Researcher: The target is a thioredoxin family protein from Comamonadaceae.

Target sequence: MDEGTREIGPRLWVIALCAGWCGVCRDWRPAFLATARAHPEWRFAWVDVEDEDEAMGGVDITTFPSVLIARGREALFFGAIGPSQAALERLASALENQPALLPGDAQALLERLLPEVLPRTST

Starting nanobody, numbered sequentially along the chain: DVQLQESGGGLVQAGGSLRLSCAASGSISDFYLMGWWRQAPGKEREFVARIENGTTTYLADSVKGRFTISIDSAENTLALQMNRLKPEDTAVYYCFAVSDNEYWGQGTQVTVSS

Folding the sequences together gives this model.
């Protein structure tokens, strides 16, 4: 438990929301993995939204690539991103110290992904 | 290279309103994140509000119900509507935006007097 150590807040999750048929996502994946290697302090997951249809729970990703960024169990951002390492790094860094999203679809999605999907899809 | 320019700051009496604008030299539809931070004298910079992909908004607890953040696509500007201003809102307000880089404006002074 982080509270017992007086550590800083929970680590960031950076979650790609992509589909196997998406060419832009396939081309982006090397940049995503490079970002993961550059940021061992963050946690990364690559989620195929069709493979994880049940966890997606009716949330519709209309633009790929999209990301869900969270601080521990609190969603910070849910939406489309340009397919570059710089965009991903900048967005995640900018959000790290900002307040959490209000309860809603992004928070509910995060809660469905956390128990099983994120551990299994972590990179 | 994107430049951000704030305007609309000034002196206003407590209870009054101001509207800040942030003009961007590039298309604001290209930013994943835009928003406002503020810094009062002798204090650290403080989050005020942000808008994600032009639609989803978040405000700091200290300004909820009083401030509204929005995008004007036709004018290519980010706006902060500030109502029921308090002396505690006195600060320099900075616009920020995120794409492949993080950009900041120069700031605009807001002073709220009794």
């Amino acid at each position: 438990m982080d509270e017992g150590t007086r550590e800083i807040g929970p680590r960031l999750w950076v979650i790609a929301l992509c589909a196997g048929w998406c060419g832009v996502c396939r081309d982006w994946r090397p940049a995503f993995l490079a970002t993961a290697r550059a940021h061992p302090e963050w946690r990364f997951a690559w989620v195929d939204v069709e493979d994880e249809d049940e966890a997606m729970g009716g949330v519709d990703i209309t633009t790929f690539p999209s990301v869900l960024i969270a601080r521990g169990r609190e969603a910070l951002f849910f939406g489309a991103i340009g397919p570059s390492q710089a965009a991903l790094e900048r967005l995640a860094s900018a959000l790290e110290n900002q307040p959490a999203l209000l309860p809603g679809d992004a928070q509910a999605l995060l809660e469905r992904l956390l128990p099983e999907v994120l551990p299994r899809t972590s990179t | 290279d994107v430049q951000l320019q704030e305007s609309g700051g000034g002196l206003v009496q407590a209870g009054g309103s101001l509207r800040l604008s942030c003009a961007a030299s590039g298309s604001i539809s290209d930013f994943y994140l835009m928003g406002w931070w503020r810094q009062a004298p002798g204090k650290e910079r403080e989050f005020v509000a942000r808008i994600e992909n032009g639609t989803t908004t978040y405000l700091a607890d200290s300004v909820k119900g009083r401030f509204t953040i929005s995008i004007d696509s036709a004018e290519n500007t980010l706006a902060l509507q500030m109502n029921r201003l308090k002396p505690e809102d006195t600060a320099v307000y900075y616009c920020f935006a995120v794409s492949d880089n993080e950009y900041w404006g120069q700031g605009t002074q807001v002073t709220v007097s009794s």

Modeller: All structures and binding outcomes here are computer predictions, not measurements.

Researcher: What do the binder mutations Y32G, R50W and Y58L do?

Modeller: Predicted binding is greatly reduced, and no reliable pose emerges. Originally, Y32 in CDR1 lies against target F77, I81, G82 and A87. In CDR2, R50 hydrogen-bonds to target Q98 and the L76 and P99 backbones, while Y58 meets target L101. Any of these changes could be responsible.

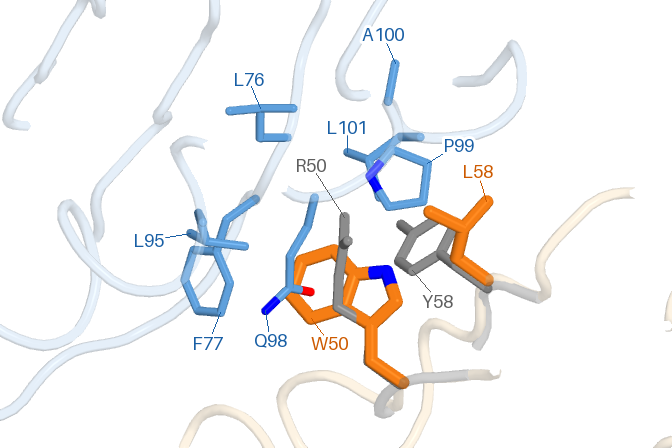
R50W and Y58L overlaid on the earlier pose near target L76, Q98 and L101, with old side chains gray, new ones orange and target residues blue. In every panel, a dashed line is a polar contact in that particular model; the text counts only contacts that most of the models share.

Researcher: What about R50A and Y58F, with E102N in CDR3?

Modeller: They are predicted to be very damaging. The placement is uncertain, but alanine cannot supply arginine's side-chain hydrogen bonds, whereas binder E102 only grazes target R90 to begin with.

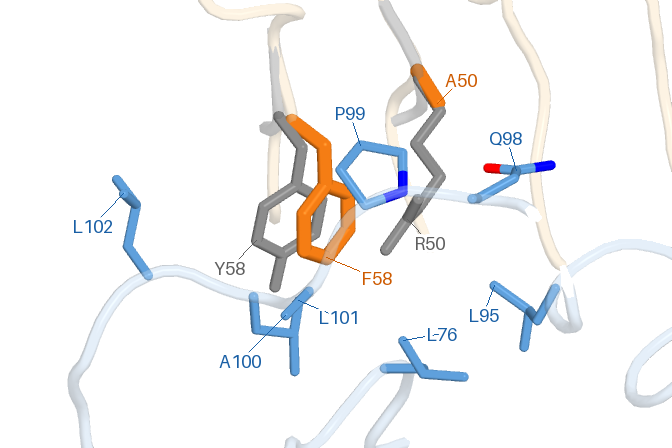
R50A and Y58F overlaid on the earlier pose near target L76, Q98 and L101.

Researcher: And R50L with Y58F?

Modeller: This is another large predicted loss, without a dependable pose. Leucine offers nothing polar to the target backbone, though its effect is not separated from that of Y58F.

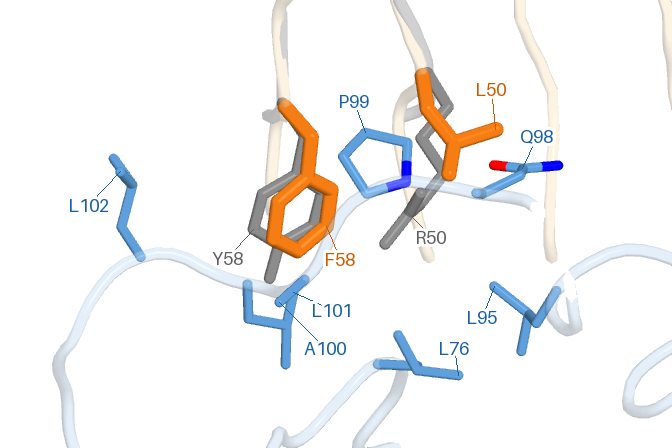
R50L and Y58F overlaid on the earlier pose near target L76, P99 and L101.

Researcher: How do E52Q in CDR2 and S99N in CDR3 fare?

Modeller: Predicted binding is improved, making this candidate the running best. Q52 rests on target F77 like the glutamate, N99 still only brushes target A87 and R90, and binder D100 gains contact with A87. A neutral amide may suit the nonpolar F77 better than a charge, but the contacts explain little.

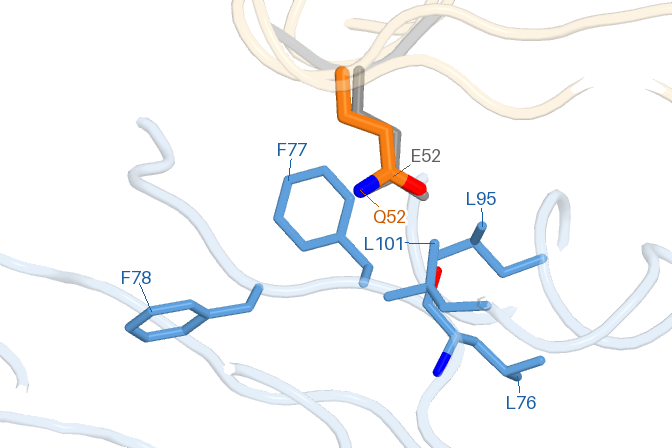
E52Q beside target L76, F77 and F78.

Researcher: Carrying those forward, what about R50K and D100I?

Modeller: They are predicted to impair binding severely. Lysine keeps the hydrogen bonds to target L76 and Q98 but loses the P99 bond and the packing against L95 and Q98, perhaps because it lacks arginine's broad, flat tip. In CDR3, I100 still touches target A86 and A87 but gives up the hydrogen bond to S84.

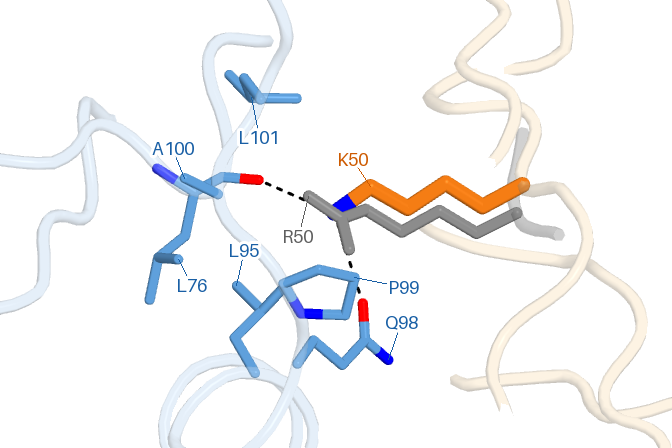
R50K near target L76, L95, Q98 and P99.

Researcher: What happens with Y32K and D100S?

Modeller: Predicted binding is sharply reduced. Lysine only skims target F77, A80 and I81, losing tyrosine's packing and its hydrogen bond to the G82 backbone. A flexible, charged chain probably suits this nonpolar patch poorly. S100 retains only target A86.

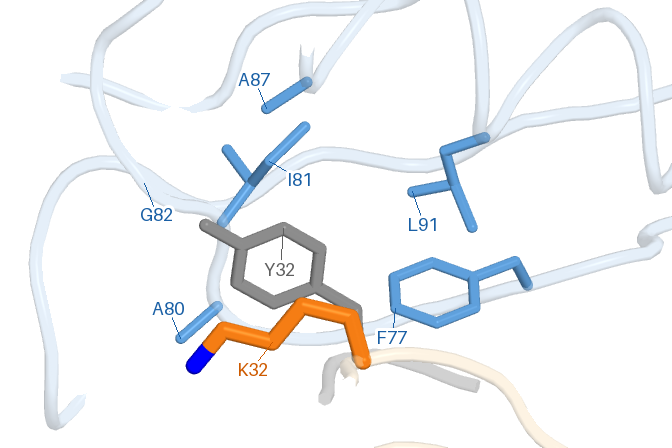
Y32K near target F77, I81, G82 and L91.

Researcher: And Y32F with Y58H?

Modeller: These are predicted to be tolerated, and the running best stays. F32 keeps most of the packing without bonding to target G82, suggesting that the ring matters more than the hydroxyl. H58 trades contact with target L101 for a hydrogen bond to the A100 backbone.

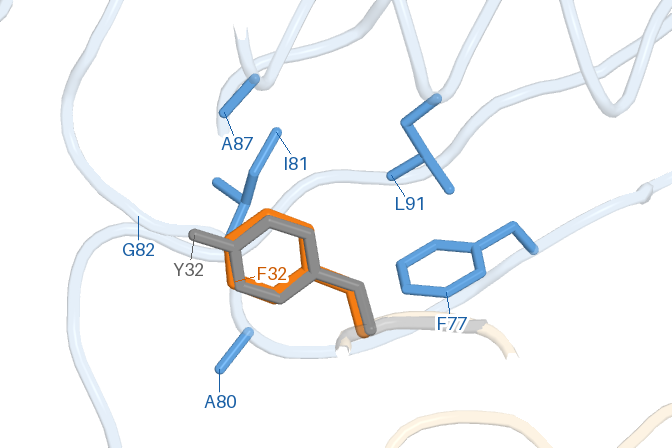
Y32F near target F77, I81, G82 and A87.

Researcher: What do R50I and N53D do in CDR2?

Modeller: They bring a large predicted loss and leave the pose unresolved. Isoleucine cannot reproduce arginine's hydrogen bonds, and D53 cannot donate one as asparagine may do to the target's A80 backbone. Either could matter.

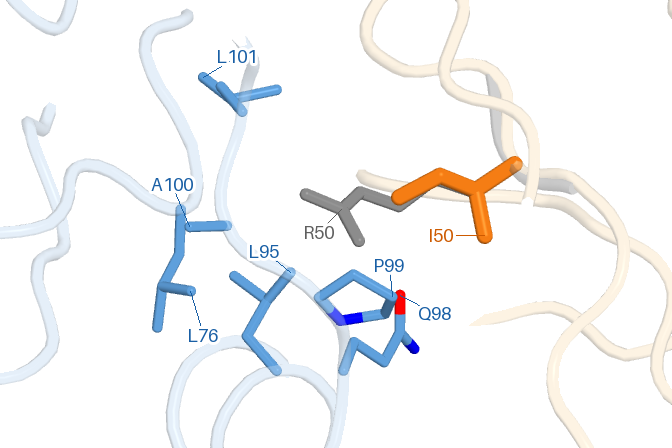
R50I overlaid on the earlier pose near target L76, Q98 and P99.

Researcher: How about Y32H with Q52F?

Modeller: The pair is predicted to be highly damaging, with no trustworthy pose. Both original residues lean on target F77. Histidine may be too small and polar for that patch, and phenylalanine too bulky at position 52.

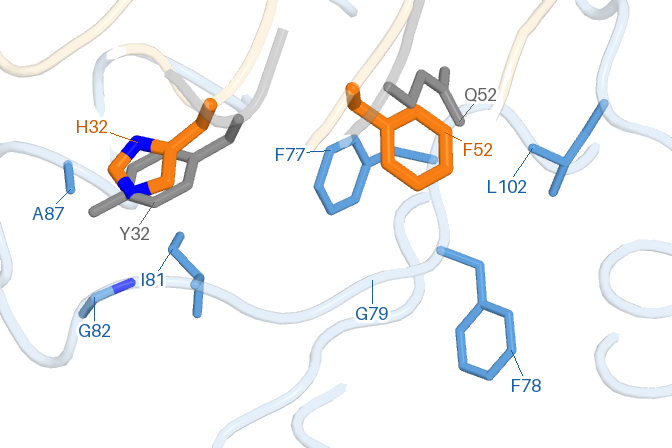
Y32H and Q52F near target F77, F78 and I81.

Researcher: And Y32S with R50P?

Modeller: Predicted binding is greatly reduced, and the binder cannot be placed reliably. Serine removes the ring covering target I81 and its neighbours, while proline removes arginine's hydrogen-bonding group and may distort the binder's strand.

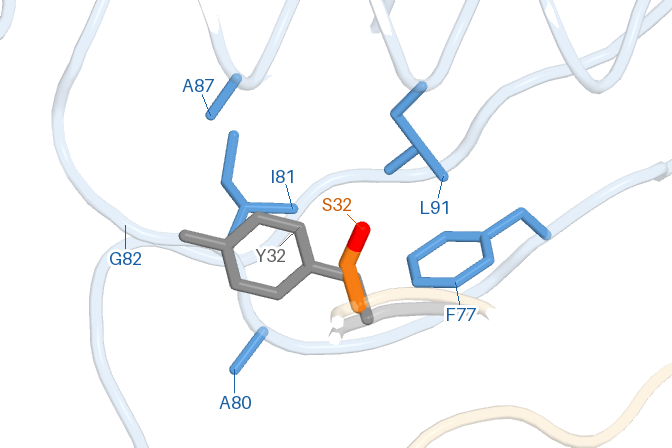
Y32S overlaid on the earlier pose near target F77, I81 and A87.

Researcher: What about R50S with E102I?

Modeller: Predicted binding is essentially unchanged, so neither is kept. S50 hardly reaches target Q98, but binder Q52 now hydrogen-bonds to the target's L76 and F78 backbones, and I102 settles against target R90. These gains may compensate for the missing arginine.

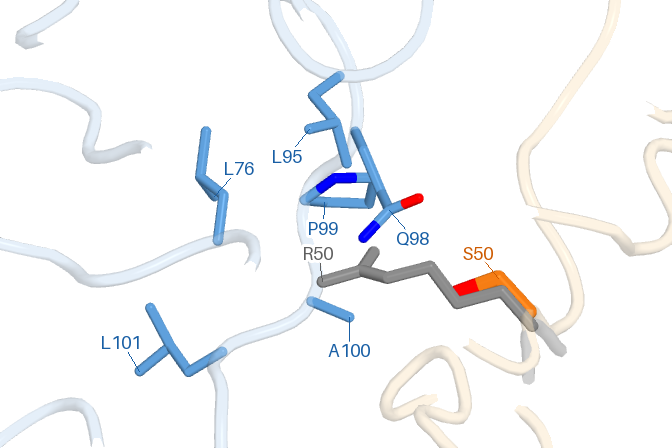
R50S near target L76, Q98 and P99.

Researcher: How does Y32I fare with F96L in CDR3?

Modeller: This candidate is predicted to impair binding heavily. I32 keeps target I81 and L91 but loses F77, G82 and A87, so hydrophobicity alone seems insufficient. L96 loses a faint contact with target Q98. Elsewhere, binder R50 loses its L95 packing and P99 bond, and binder Y58 leaves target L102.

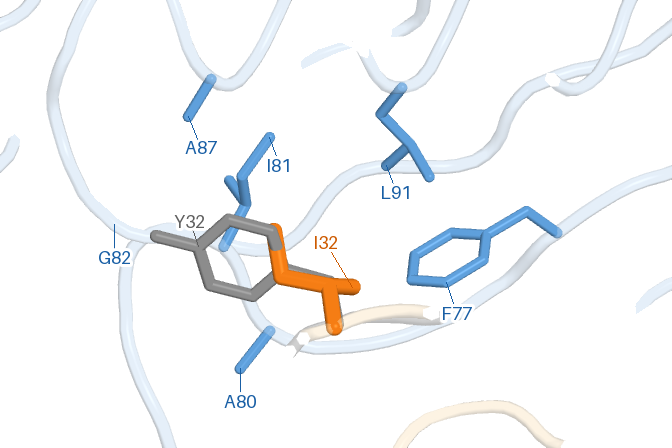
Y32I near target F77, I81 and L91.

Researcher: And Y58F with D100E?

Modeller: Together they are predicted to be tolerated, without replacing the running best. F58 covers target P99 through L102, apparently needing no hydroxyl. E100 stays on target A86 and A87 without the S84 hydrogen bond, so that bond looks dispensable.

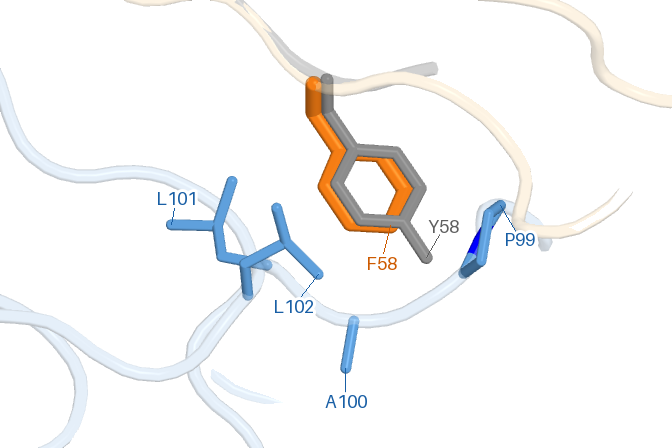
Y58F beside target P99, A100, L101 and L102.

Researcher: What follows from Q52F and N53G?

Modeller: A large predicted loss follows, with no convincing pose. Glycine removes the side chain of a residue bonded to the target's A80 backbone. Q52F again accompanies a loss, though never on its own.

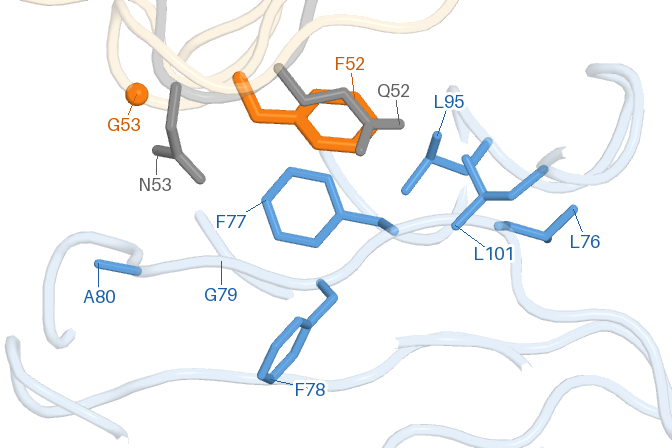
Q52F and N53G near target F77, F78 and A80.

Researcher: What about R50M, Y58I and N101E?

Modeller: They give a predicted gain and enter the running best. In CDR3, E101 forms a salt bridge with target R90, which asparagine only grazes. M50 keeps just the packing on target Q98, and I58 just L102, but binder Q52 takes over bonding to the L76 backbone and binder L33 gains target F77. The charge pair plausibly helps, although it is not isolated here.

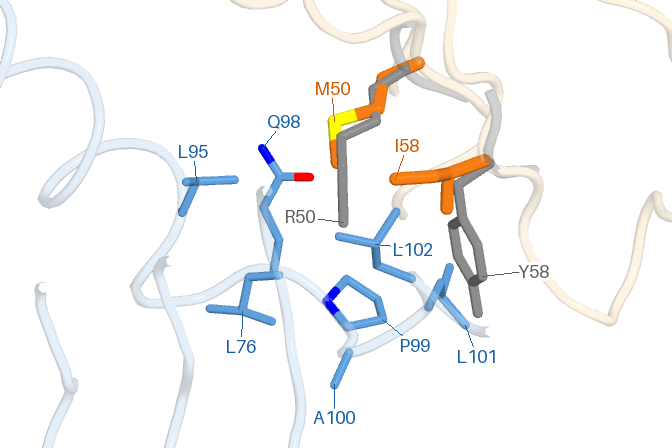
R50M and Y58I near target L76, Q98 and L102.

Researcher: From there, what do M50R and E102K do?

Modeller: They are predicted to improve binding, and both carry forward. R50 regains its hydrogen bonds to target L76, Q98 and P99 and its packing on L95. Where E102 scarcely meets target A94, K102 lies along the helix at R90 and A94 and hydrogen-bonds to S93, perhaps thanks to its longer reach. Binder N53 exchanges its A80 bond for contact with target F77. Either mutation could supply the gain.

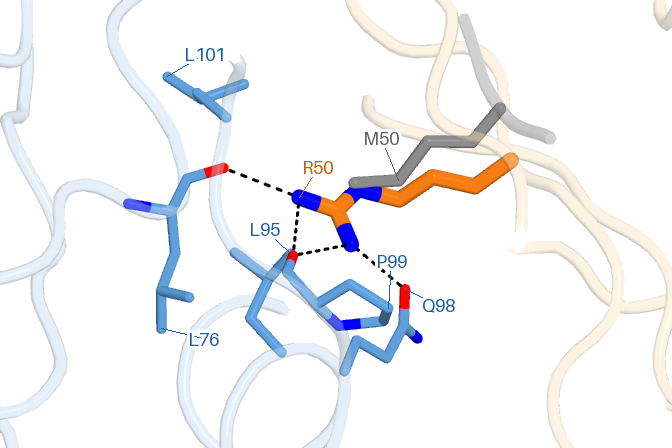
M50R near target L76, L95, Q98 and P99.

Researcher: How about L33K, Q52M and N99T?

Modeller: Predicted binding is severely reduced, and the pose changes. L33 in CDR1 normally sits on target L91 and L95, whereas K33 forms a salt bridge with target E50 on another surface. M52 and T99 make no lasting contact. Placing a charge against those leucines may disfavor the original site.

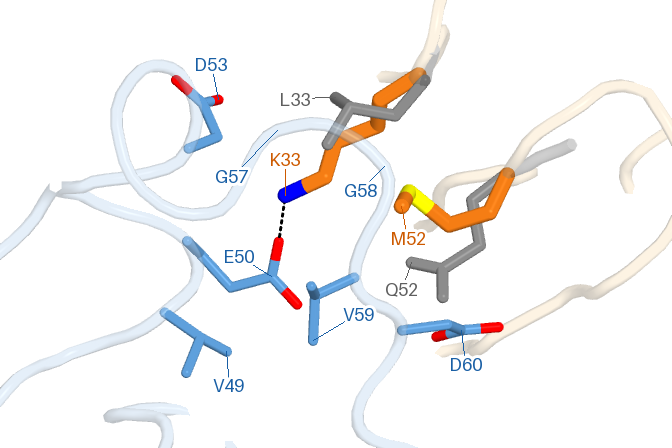
L33K and Q52M near target V49, E50 and D53, with the old binder overlaid on the new pose.

Researcher: And D30S with E101N?

Modeller: Predicted binding is about unchanged, and the running best stands. Position 30 in CDR1 makes no stable contact either way. N101 loses the salt bridge to target R90 at little apparent cost, which cautions against crediting that bridge for the earlier gain.

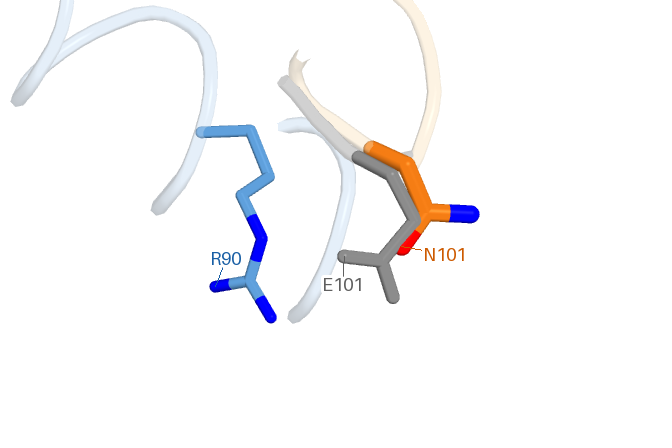
E101N beside target R90.

Researcher: What do Y32L, N53Y and F96W do?

Modeller: They are predicted to be strongly damaging. L32 holds only target I81 and L91, as isoleucine does. Y53 loses asparagine's contact with target F77 and its bond to the F78 backbone, and binder Q52 loses its L76 bond. New contacts, including W96 against target A94 and Q98, apparently cannot compensate.

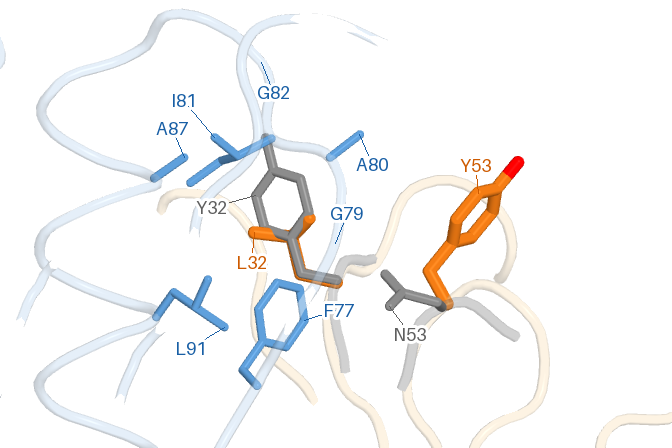
Y32L and N53Y near target F77, A80, I81 and L91.

Researcher: Which candidate is best overall?

Modeller: The one carrying E52Q, Y58I, S99N, N101E and E102K. Its predicted binding is greatly improved over the start, and its interface is modelled with confidence.

Final sequence: DVQLQESGGGLVQAGGSLRLSCAASGSISDFYLMGWWRQAPGKEREFVARIQNGTTTILADSVKGRFTISIDSAENTLALQMNRLKPEDTAVYYCFAVNDEKYWGQGTQVTVSS

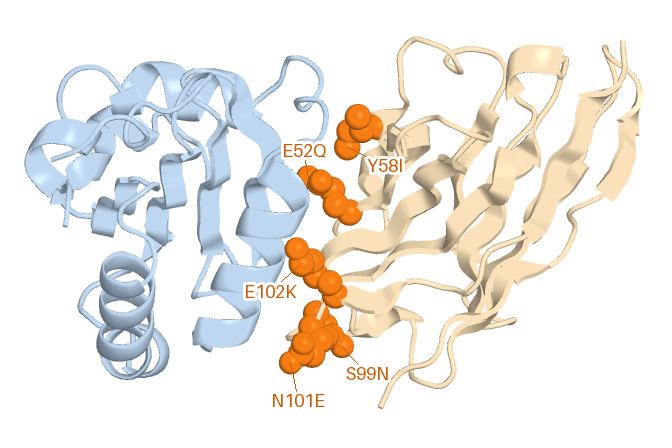
The whole final complex, with the target pale blue, the binder pale orange and side chains that differ from the start as orange spheres.

Researcher: What does this target want from a binder?

Modeller: The predictions favor tyrosine or phenylalanine at binder position 32, over target F77, I81 and A87, beside a nonpolar L33 on target L91 and L95. They also favor hydrogen bonds from binder R50, Q52 and N53 to the target backbone at L76, F78 and P99. Arginine can give way to serine or methionine in candidates where Q52 takes up the L76 bond.

Around this core, binder framework residues W37 and F47 cover the target loop at Q98 and P99, and position 58 accepts several side chains. Along the target helix, the favored CDR3 has an acidic residue at 100, V98 against target R90 and K102 reaching target S93, while the E101 salt bridge appears optional.

The predictions argue against small, aliphatic or charged residues or histidine at 32, lysine at 33, phenylalanine at 52, replacing N53, and most replacements of R50. Because every candidate combines mutations, each of these preferences remains an inference.